An aspartate on a helix, set among nonpolar side chains, is the most distinctive residue of this site. It belongs to the target, a protein from Eubacteriales that contains a putative catalytic core domain of the NTP pyrophosphohydrolase MazG. The binder is a nanobody of 121 residues. All structures and binding effects here are computed, not measured, and may be mistaken.

The target sequence, possibly one domain of the protein: MELVQVYDQYKNINKTLEAFLEKYIETEETMSAQSLQEIFQDTQGGIEKLLNDAAEVQVDCEHENDLKDLKYLMTDTLFLLMDLSNFCAHNEMGRCKMRAINYLGKRKRVEVFGQ

The starting nanobody: EVQLVESGGGVVQPGGSLRLSCAASGFSLSLYSMYWYRQAAGIERELIARIRSNGTINYVDSVKGRFTISRDNSENTMYLQMNSLRAEDTGLYYCAKKDLLYRPTGDNLIWGQGTLVTVSS

Computed backbone of the complex, before any changes:
């Protein structure tokens, strides 16, 4: 799999996840902890697959930093999903929302449109 | 847009086999959990098999050992191999994917149109 393909798949998953989290945070009536956990675990599996695919990507030395940055972003998303799944599993829903808020805030500051 | 299209249904005698296909478009099938459901006349759809994005597979007891879920990432297609079919397996078979739009209530699944399986002597 090529670097661009892994990046595009990650970008799509992360965009969908961020939209989901924005609605989760905004909505007064919330999904059950079990339903949320299932979604976070499903998305976690997708990110894990992409990290495995990225391990097989070969790039020229001038693109090694791009691959490293992509792996960093995917790992950051993976840890988010692991935390969210764990909070749901232990019914720590206040922590779940706060973790999601912090992730979205961080990503808004680093998101670059048109680059 | 996300689309799921089932195929491979038909009429088969008890003890026979069928292989169902679920062709996916608009997303990479390998990155999401995928589900097979069936619906017999007069009852609600029931989950029969799931394959998670990490490759974990689950079956309900009534199909364990007879049905096998699999997927082909290069064809973006999921399969259900059904062996040792019984009359009670008759029904409409659906594939499904989690819909990642936030919904506080109800299931969060996108469905295909279904493919009919009839097991009769």
């Amino acid at each position: 799999m090529e670097l661009v393909q892994v990046y595009d798949q990650y970008k799509n998953i992360n965009k969908t996840l961020e939209a989901f989290l924005e609605k989760y945070i905004e909505t007064e009536e919330t999904m059950s902890a079990q339903s949320l956990q299932e979604i976070f675990q499903d998305t976690q599996g997708g990110i894990e697959k992409l990290l495995n695919d990225a391990a097989e990507v070969q790039v020229d030395c001038e693109h090694e930093n791009d691959l490293k940055d992509l792996k960093y972003l995917m790992t950051d998303t993976l840890f988010l999903l692991m935390d969210l799944s764990n909070f749901c599993a232990h019914n720590e829903m206040g922590r779940c929302k706060m973790r999601a808020i912090n992730y979205l805030g961080k990503r808004k500051r680093v998101e670059v449109f048109g680059q | 847009e996300v689309q799921l299209v089932e195929s491979g249904g038909g009429v088969v005698q008890p003890g026979g086999s069928l292989r169902l296909s679920c062709a996916a478009s608009g997303f990479s099938l390998s990155l999401y959990s995928m589900y097979w459901y069936r619906q017999a006349a007069g009852i609600e759809r029931e989950l029969i098999a799931r394959i998670r994005s990490n490759g974990t597979i689950n079956y309900v007891d009534s199909v364990k050992g007879r049905f096998t879920i699999s997927r082909d990432n290069s064809e973006n297609t999921m399969y259900l191999q059904m062996n040792s079919l019984r009359a009670e397996d008759t029904g409409l078979y659906y594939c499904a994917k989690k819909d990642l739009l936030y919904r506080p209530t109800g299931d969060n699944l996108i469905w295909g149109q279904g493919t009919l399986v009839t097991v009769s002597s």

Numbering is sequential along each chain and follows no antibody scheme. In the starting model, the binder's Ser33 in CDR1 and Ser53 in CDR2 hydrogen-bond to that aspartate, Asp42, while Leu31 lies against helical residues nearby. In CDR3, Lys98 pairs with the target's Glu38, and Leu100, Tyr102 and Pro104 cover a helix and the loop that follows it. Each design is built on the best one so far, called the reference, which at first is the starting nanobody.

What P104D produces is weaker predicted binding. The binder's Pro104 rests against Glu29 in the target's loop, whereas the aspartate design has no dependable placement on the target. A negative charge beside a glutamate may be unwelcome, and removing proline also frees a backbone that its ring restrains.

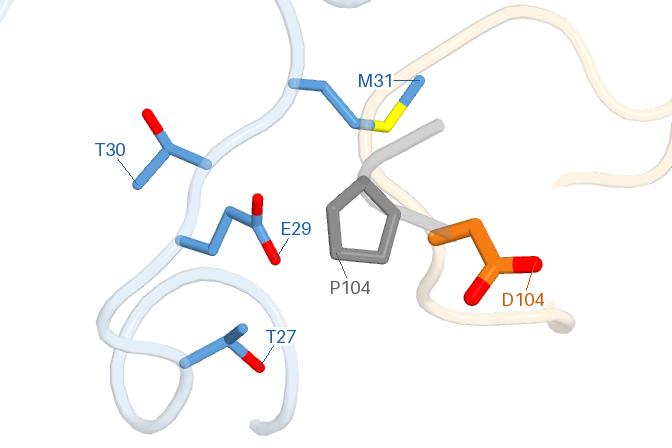
P104D is overlaid on the reference pose near the target's Thr27, Glu29, Thr30 and Met31, with the old side chain gray, the new one orange and target residues blue. Throughout, dashed lines are the polar contacts of just the one model drawn; a bond that most other predictions lack is treated as absent in the text.

Versus the reference, the P104N design is predicted to be a much weaker binder. It cannot be positioned reliably, so nothing identifiable replaces proline's contact with the target's Glu29. Asparagine is neutral and about the size of aspartate, which suggests that losing proline matters more than charge repulsion.

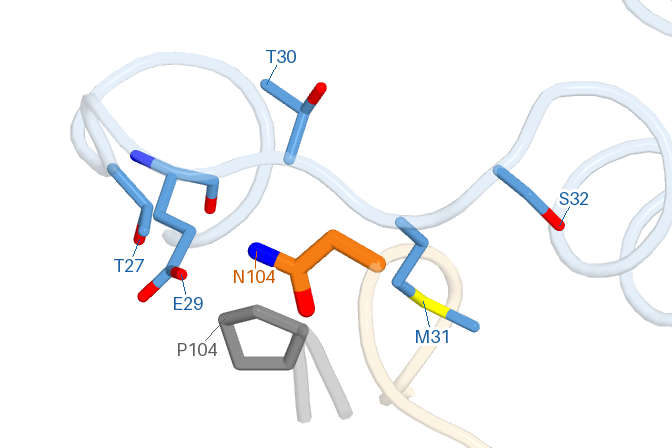
P104N is overlaid on the reference pose beside the target's Thr27, Glu29, Thr30, Met31 and Ser32.

P104F pushes modelled binding sharply downward. Phenylalanine offers ample nonpolar surface in place of the proline against the target's Glu29, yet no convincing complex emerges. The position probably depends on proline's compact shape or its hold on the CDR3 backbone, and Pro104 stays.

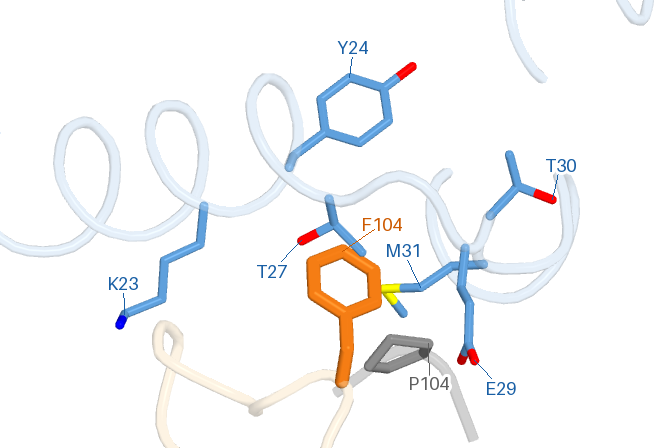
P104F is shown with the target's Lys23, Tyr24, Thr27, Glu29, Thr30 and Met31.

The expected result of L100V is weaker binding. The binder's Leu100 leans on Thr16 in a target helix, and with valine the binding mode becomes uncertain. Valine is shorter and branches next to the backbone, so it may fail to span the gap.

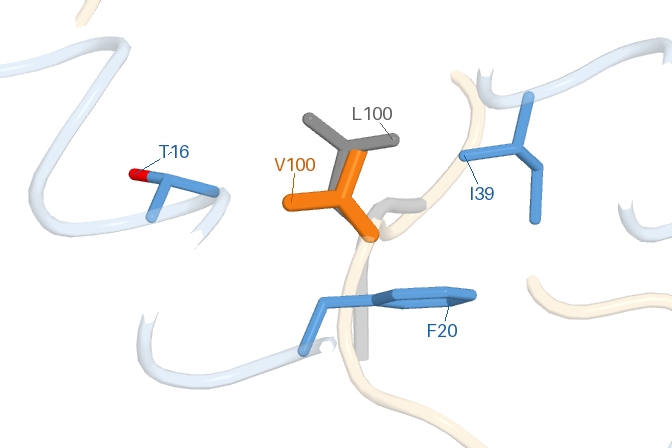
L100V is shown with the target's Thr16, Phe20 and Ile39.

Compared with the reference, the Y102L design is computed to bind far more weakly. The binder's Tyr102 nestles among the target's Phe20, Lys23, Tyr24, Thr27 and Met31, and hydrogen-bonds to the Met31 backbone. The leucine design finds no settled position. It lacks both the broad ring and the hydroxyl, and either loss could matter.

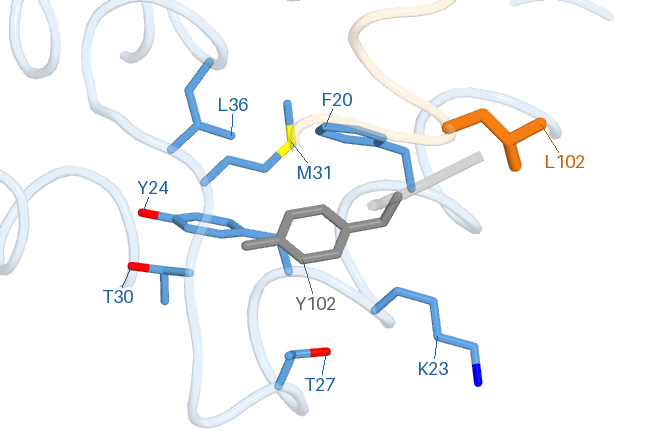
Y102L is overlaid on the reference pose among target residues including Phe20, Lys23, Tyr24 and Met31.

Together, S53L and L100N drive predicted binding steeply down. The binder's Ser53 sits against the target's Gly45 and hydrogen-bonds to the backbone of Asp42 and Gly46, a close approach that may leave no room for leucine. Asparagine, meanwhile, puts a polar group where Leu100 meets the target's Thr16. The new contacts are unresolved, and the two effects cannot be separated.

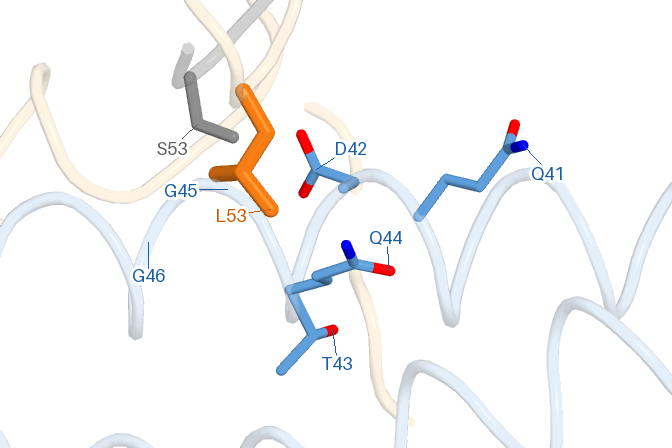
S53L is overlaid on the reference pose along the target's Gln41 to Gly46.

What L31A produces in the model is much weaker binding. The binder's Leu31 fills a patch formed by the target's Gln9, Ile13, Gly46, Lys49 and Leu50, while the alanine design has no clear footing. A lone methyl group probably leaves too much of that patch uncovered. The starting nanobody remains the reference.

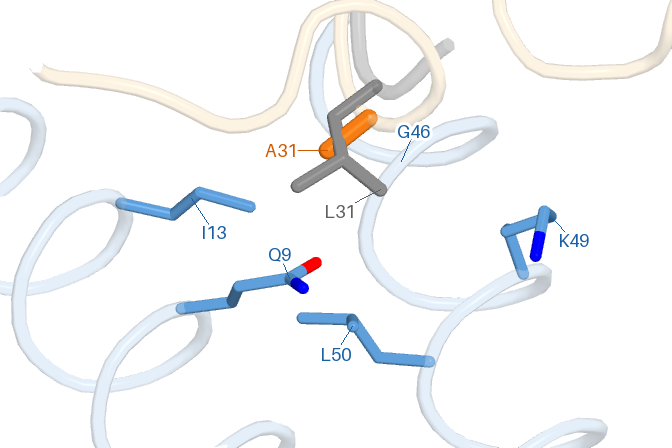
L31A is shown with the target's Gln9, Ile13, Gly46, Lys49 and Leu50.

Versus the reference, the R103D design is predicted to be the stronger binder. Arginine and aspartate alike only graze the target's Met31 from this CDR3 position, but the neighbouring Pro104 now rests against that methionine. The benefit may be indirect, with the shorter, oppositely charged side chain letting the loop settle differently. This design becomes the reference.

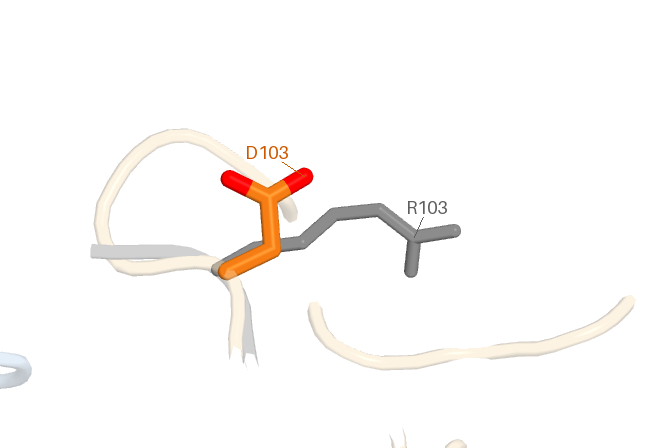
R103D is shown on the binder, with no target residue close enough to be drawn.

S33Y sends computed binding far downward. The binder's Ser33 hydrogen-bonds to the target's Asp42 through both its backbone and its side chain, and the tyrosine design yields no trustworthy arrangement. In this CDR1, with Tyr32 next door, a large ring may be hard to accommodate in place of serine's short hydroxyl. Ser33 is kept.

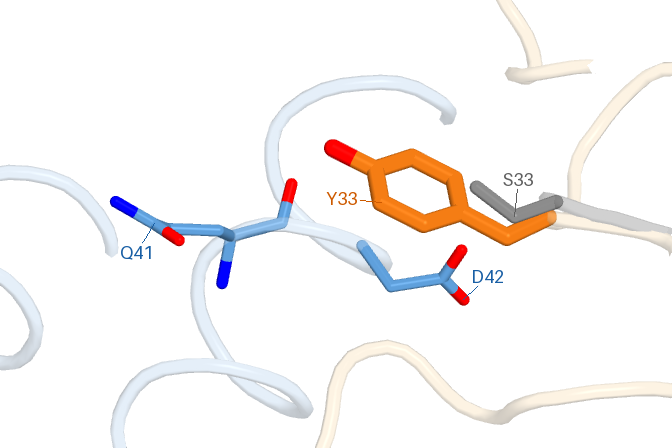
S33Y is overlaid on the reference pose beside the target's Gln41 and Asp42.

Combining S33Y with N108Q gives much weaker predicted binding. The serine hydroxyl that engages the target's Asp42 is again removed, and the binder's Asn108, which merely brushes the target's Met31, Ser35 and Ile39, is lengthened. The complex stays ill defined. S33Y alone could account for the drop, and glutamine in CDR3 offers no evident rescue.

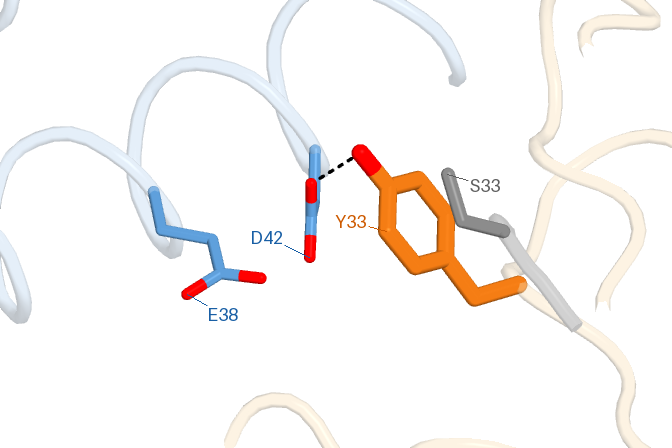
S33Y is shown with the target's Glu38 and Asp42.

Against the reference, the L31W design is expected to be the weaker binder by a wide margin. The binder's Leu31 fits against the target's Gln9, Ile13, Lys49 and Leu50, but the tryptophan design cannot be placed with confidence. Since alanine also fares badly, this patch seems to suit a nonpolar side chain of medium size.

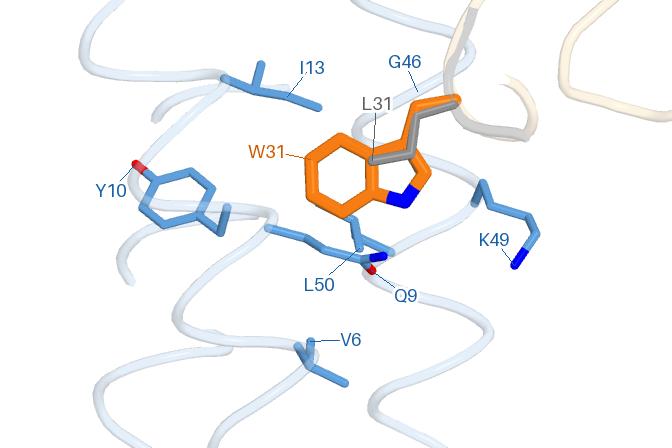
L31W is overlaid on the reference pose among target residues including Gln9, Tyr10, Ile13, Lys49 and Leu50.

L101V pushes predicted binding upward. Both leucine and valine make only glancing contact with the target's Phe20, so the contacts do not explain the gain. Valine's branching near the backbone might steady CDR3 between Leu100 and Tyr102, though that is conjecture. The new reference carries L101V along with R103D.

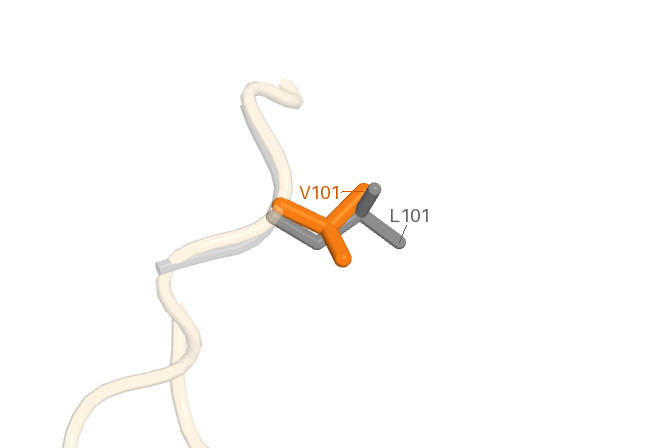
L101V is shown on the binder, with no target residue near enough to appear.

What S53R and N108S produce together is far weaker modelled binding. In the reference, the binder's Ser53 hydrogen-bonds to the backbone of the target's Gly45, and Asn108 now lies against the target's Met31. The altered design has no reliable bound structure. Arginine may crowd the helix and serine may fall short of the methionine, but neither substitution is tested alone.

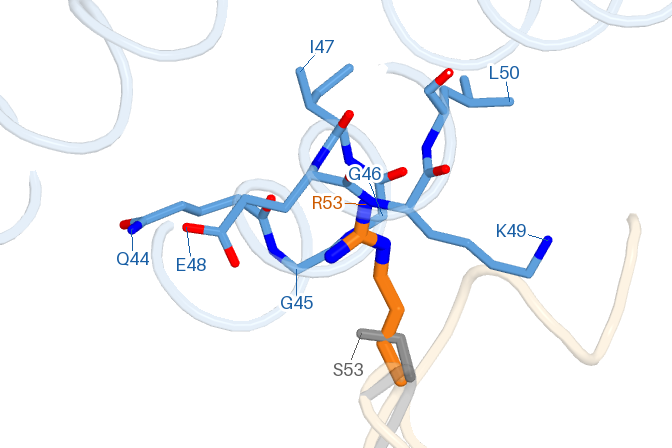
S53R is overlaid on the reference pose along the target's Gln44 to Leu50.

Versus the reference, the design with Y32R and S33Y is computed to be the stronger binder. Where the binder's Tyr32 only skims the target's Ile13 and Asp42, Arg32 forms a salt bridge with Asp42 and a hydrogen bond to Thr43. Tyr33 gives up serine's side-chain bond to Asp42 but keeps the backbone one, lies against the aspartate and hydrogen-bonds to the backbone of the target's Gln41. Farther away, the binder's Tyr102 gains a hydrogen bond to the backbone of the target's Glu29.

S33Y fares very poorly beside Tyr32, so its value appears to depend on context, perhaps because arginine takes over the side-chain pairing with Asp42. However, Y32R is not tested alone, and the earlier S33Y designs also lack Val101. Both substitutions enter the reference.

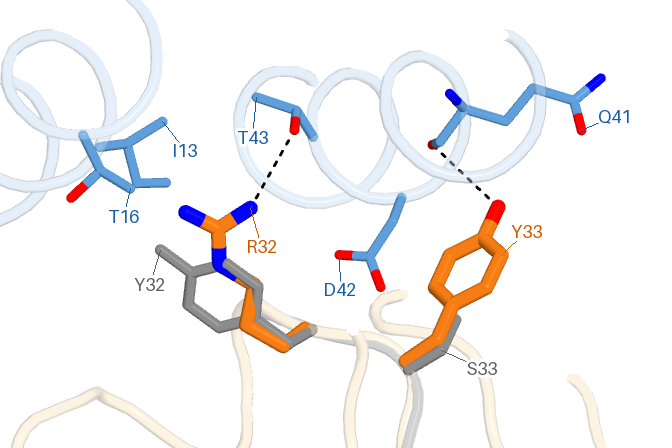
Y32R and S33Y are shown with the target's Ile13, Thr16, Gln41, Asp42 and Thr43.

R32Q with P104N pulls expected binding far down. Glutamine cannot reproduce the salt bridge from Arg32 to the target's Asp42, and asparagine replaces a proline that now spans the target's Glu29, Thr30 and Met31. Where the new side chains would sit is unclear. P104N is already very costly alone, so the design says little about glutamine.

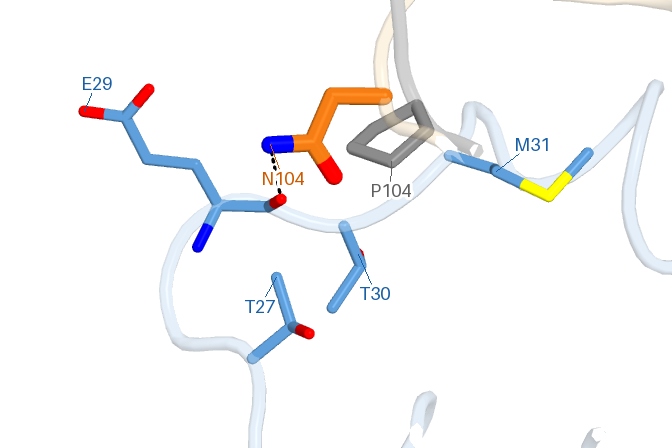
P104N is shown with the target's Thr27, Glu29, Thr30 and Met31.

The predicted result of P104M with N108V is much weaker binding. Met104 lies against the target's Thr27 and Glu29, giving up proline's contact with Thr30 and Met31, while Val108 loses asparagine's hold on Met31 and finds no lasting partner. The binder's Tyr33, Ser53 and Leu100 gain packing against the target's Gln41, Gly45 and Phe20, respectively. However, Leu31 leaves the target's Ile13, and the hydrogen bonds from Arg32 to Thr43 and from Tyr102 to the Glu29 backbone disappear. The pair seems to shift the whole interface, with too little gained to compensate.

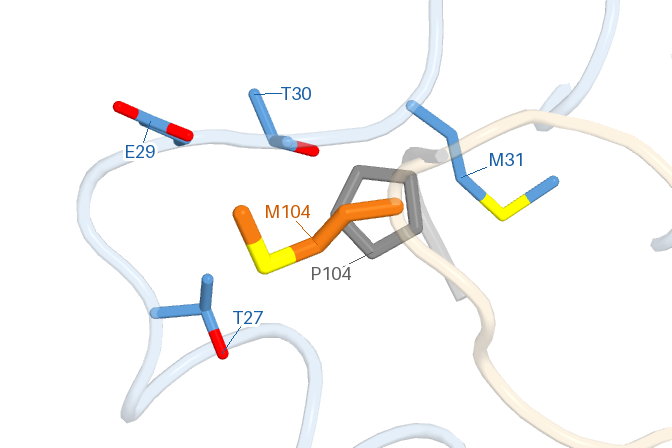
P104M is shown with the target's Thr27, Glu29, Thr30 and Met31.

Next to the reference, the S30R design is predicted to be about an equally good binder. Ser30 in CDR1 hardly reaches the target's Lys49. Arg30 forms a salt bridge with the target's Asp53 but also brings its positive charge close to that lysine. The binder's Leu31 and Arg32 lose their respective contacts with the target's Ile13 and Thr43. Gains and losses plausibly cancel, and the reference keeps Ser30.

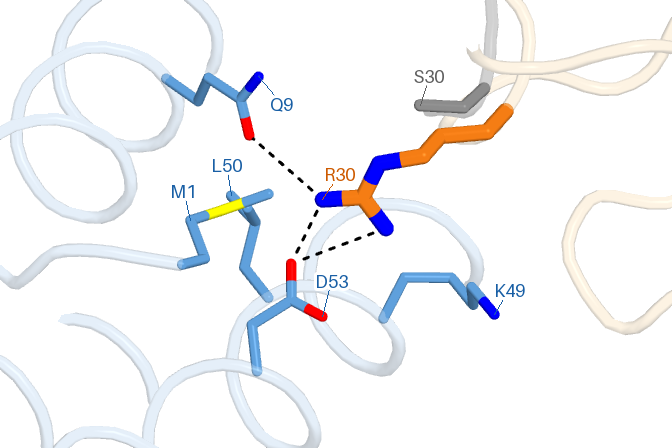
S30R is shown with the target's Met1, Gln9, Lys49, Leu50 and Asp53.

R32Y and P104D together push computed binding sharply downward. The nanobody moves to a different position, giving up the bonds from Arg32 to the target's Asp42 and Thr43 and the fit of Pro104 against the target's loop. Tyr32 instead hydrogen-bonds to the target's Asp66 and Asp69 and rests on Asp69, Val112 and Phe113, while Asp104 scarcely meets the target's Arg109. This more likely reflects disruption of the original interface than a useful second site, and neither substitution is kept.

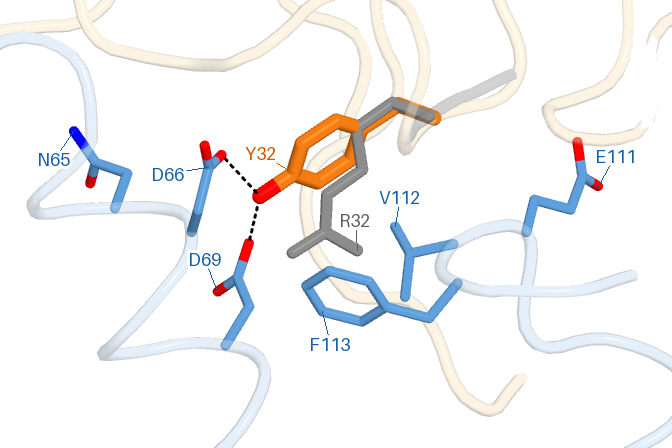
R32Y is shown with the reference binder overlaid on the new pose, near target residues including Asp66, Asp69, Val112 and Phe113.

The best design overall carries Y32R, S33Y, L101V and R103D. It is predicted to bind far better than the starting nanobody, and its interface is modelled with confidence.

Its sequence: EVQLVESGGGVVQPGGSLRLSCAASGFSLSLRYMYWYRQAAGIERELIARIRSNGTINYVDSVKGRFTISRDNSENTMYLQMNSLRAEDTGLYYCAKKDLVYDPTGDNLIWGQGTLVTVSS

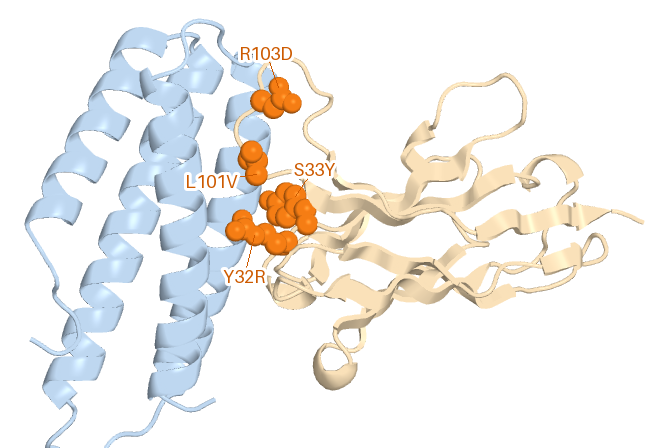
The whole final complex is shown with the target pale blue, the binder pale orange and the side chains that differ from the start as orange spheres.

The predictions favor a binder that grips the target's Asp42 and covers the nonpolar surfaces near it. At the aspartate they favor Arg32 and Tyr33 as a pair, supplying a positive charge and a ring to lie against it. Binder position 31 suits a medium-sized nonpolar side chain, leucine, against the target's Ile13 and Leu50. A small, polar Ser53 bonds to the target's backbone at Gly45 and Lys98 pairs with its Glu38, although the serine is only ever changed in combination and the lysine is never varied.

In CDR3, the predictions favor leucine's reach at 100, toward the target's Thr16 and Ile39, and tyrosine at 102, where it can both pack between helix and loop and bond to the loop's backbone. They favor proline at 104, with Asn108 also meeting the target's Met31, though the asparagine's own contribution is not isolated. Val101 and Asp103 improve predicted binding with almost no target contact, so residues beside the anchors deserve attention too.

The changes to avoid, on these predictions, are replacing Pro104, trading Tyr102 for leucine, shortening Leu100, making Leu31 much smaller or larger, and introducing Tyr33 while Tyr32 remains. Bulky side chains at binder position 53 are suspect, and an added salt bridge from position 30, close to the target's Lys49, brings no predicted gain.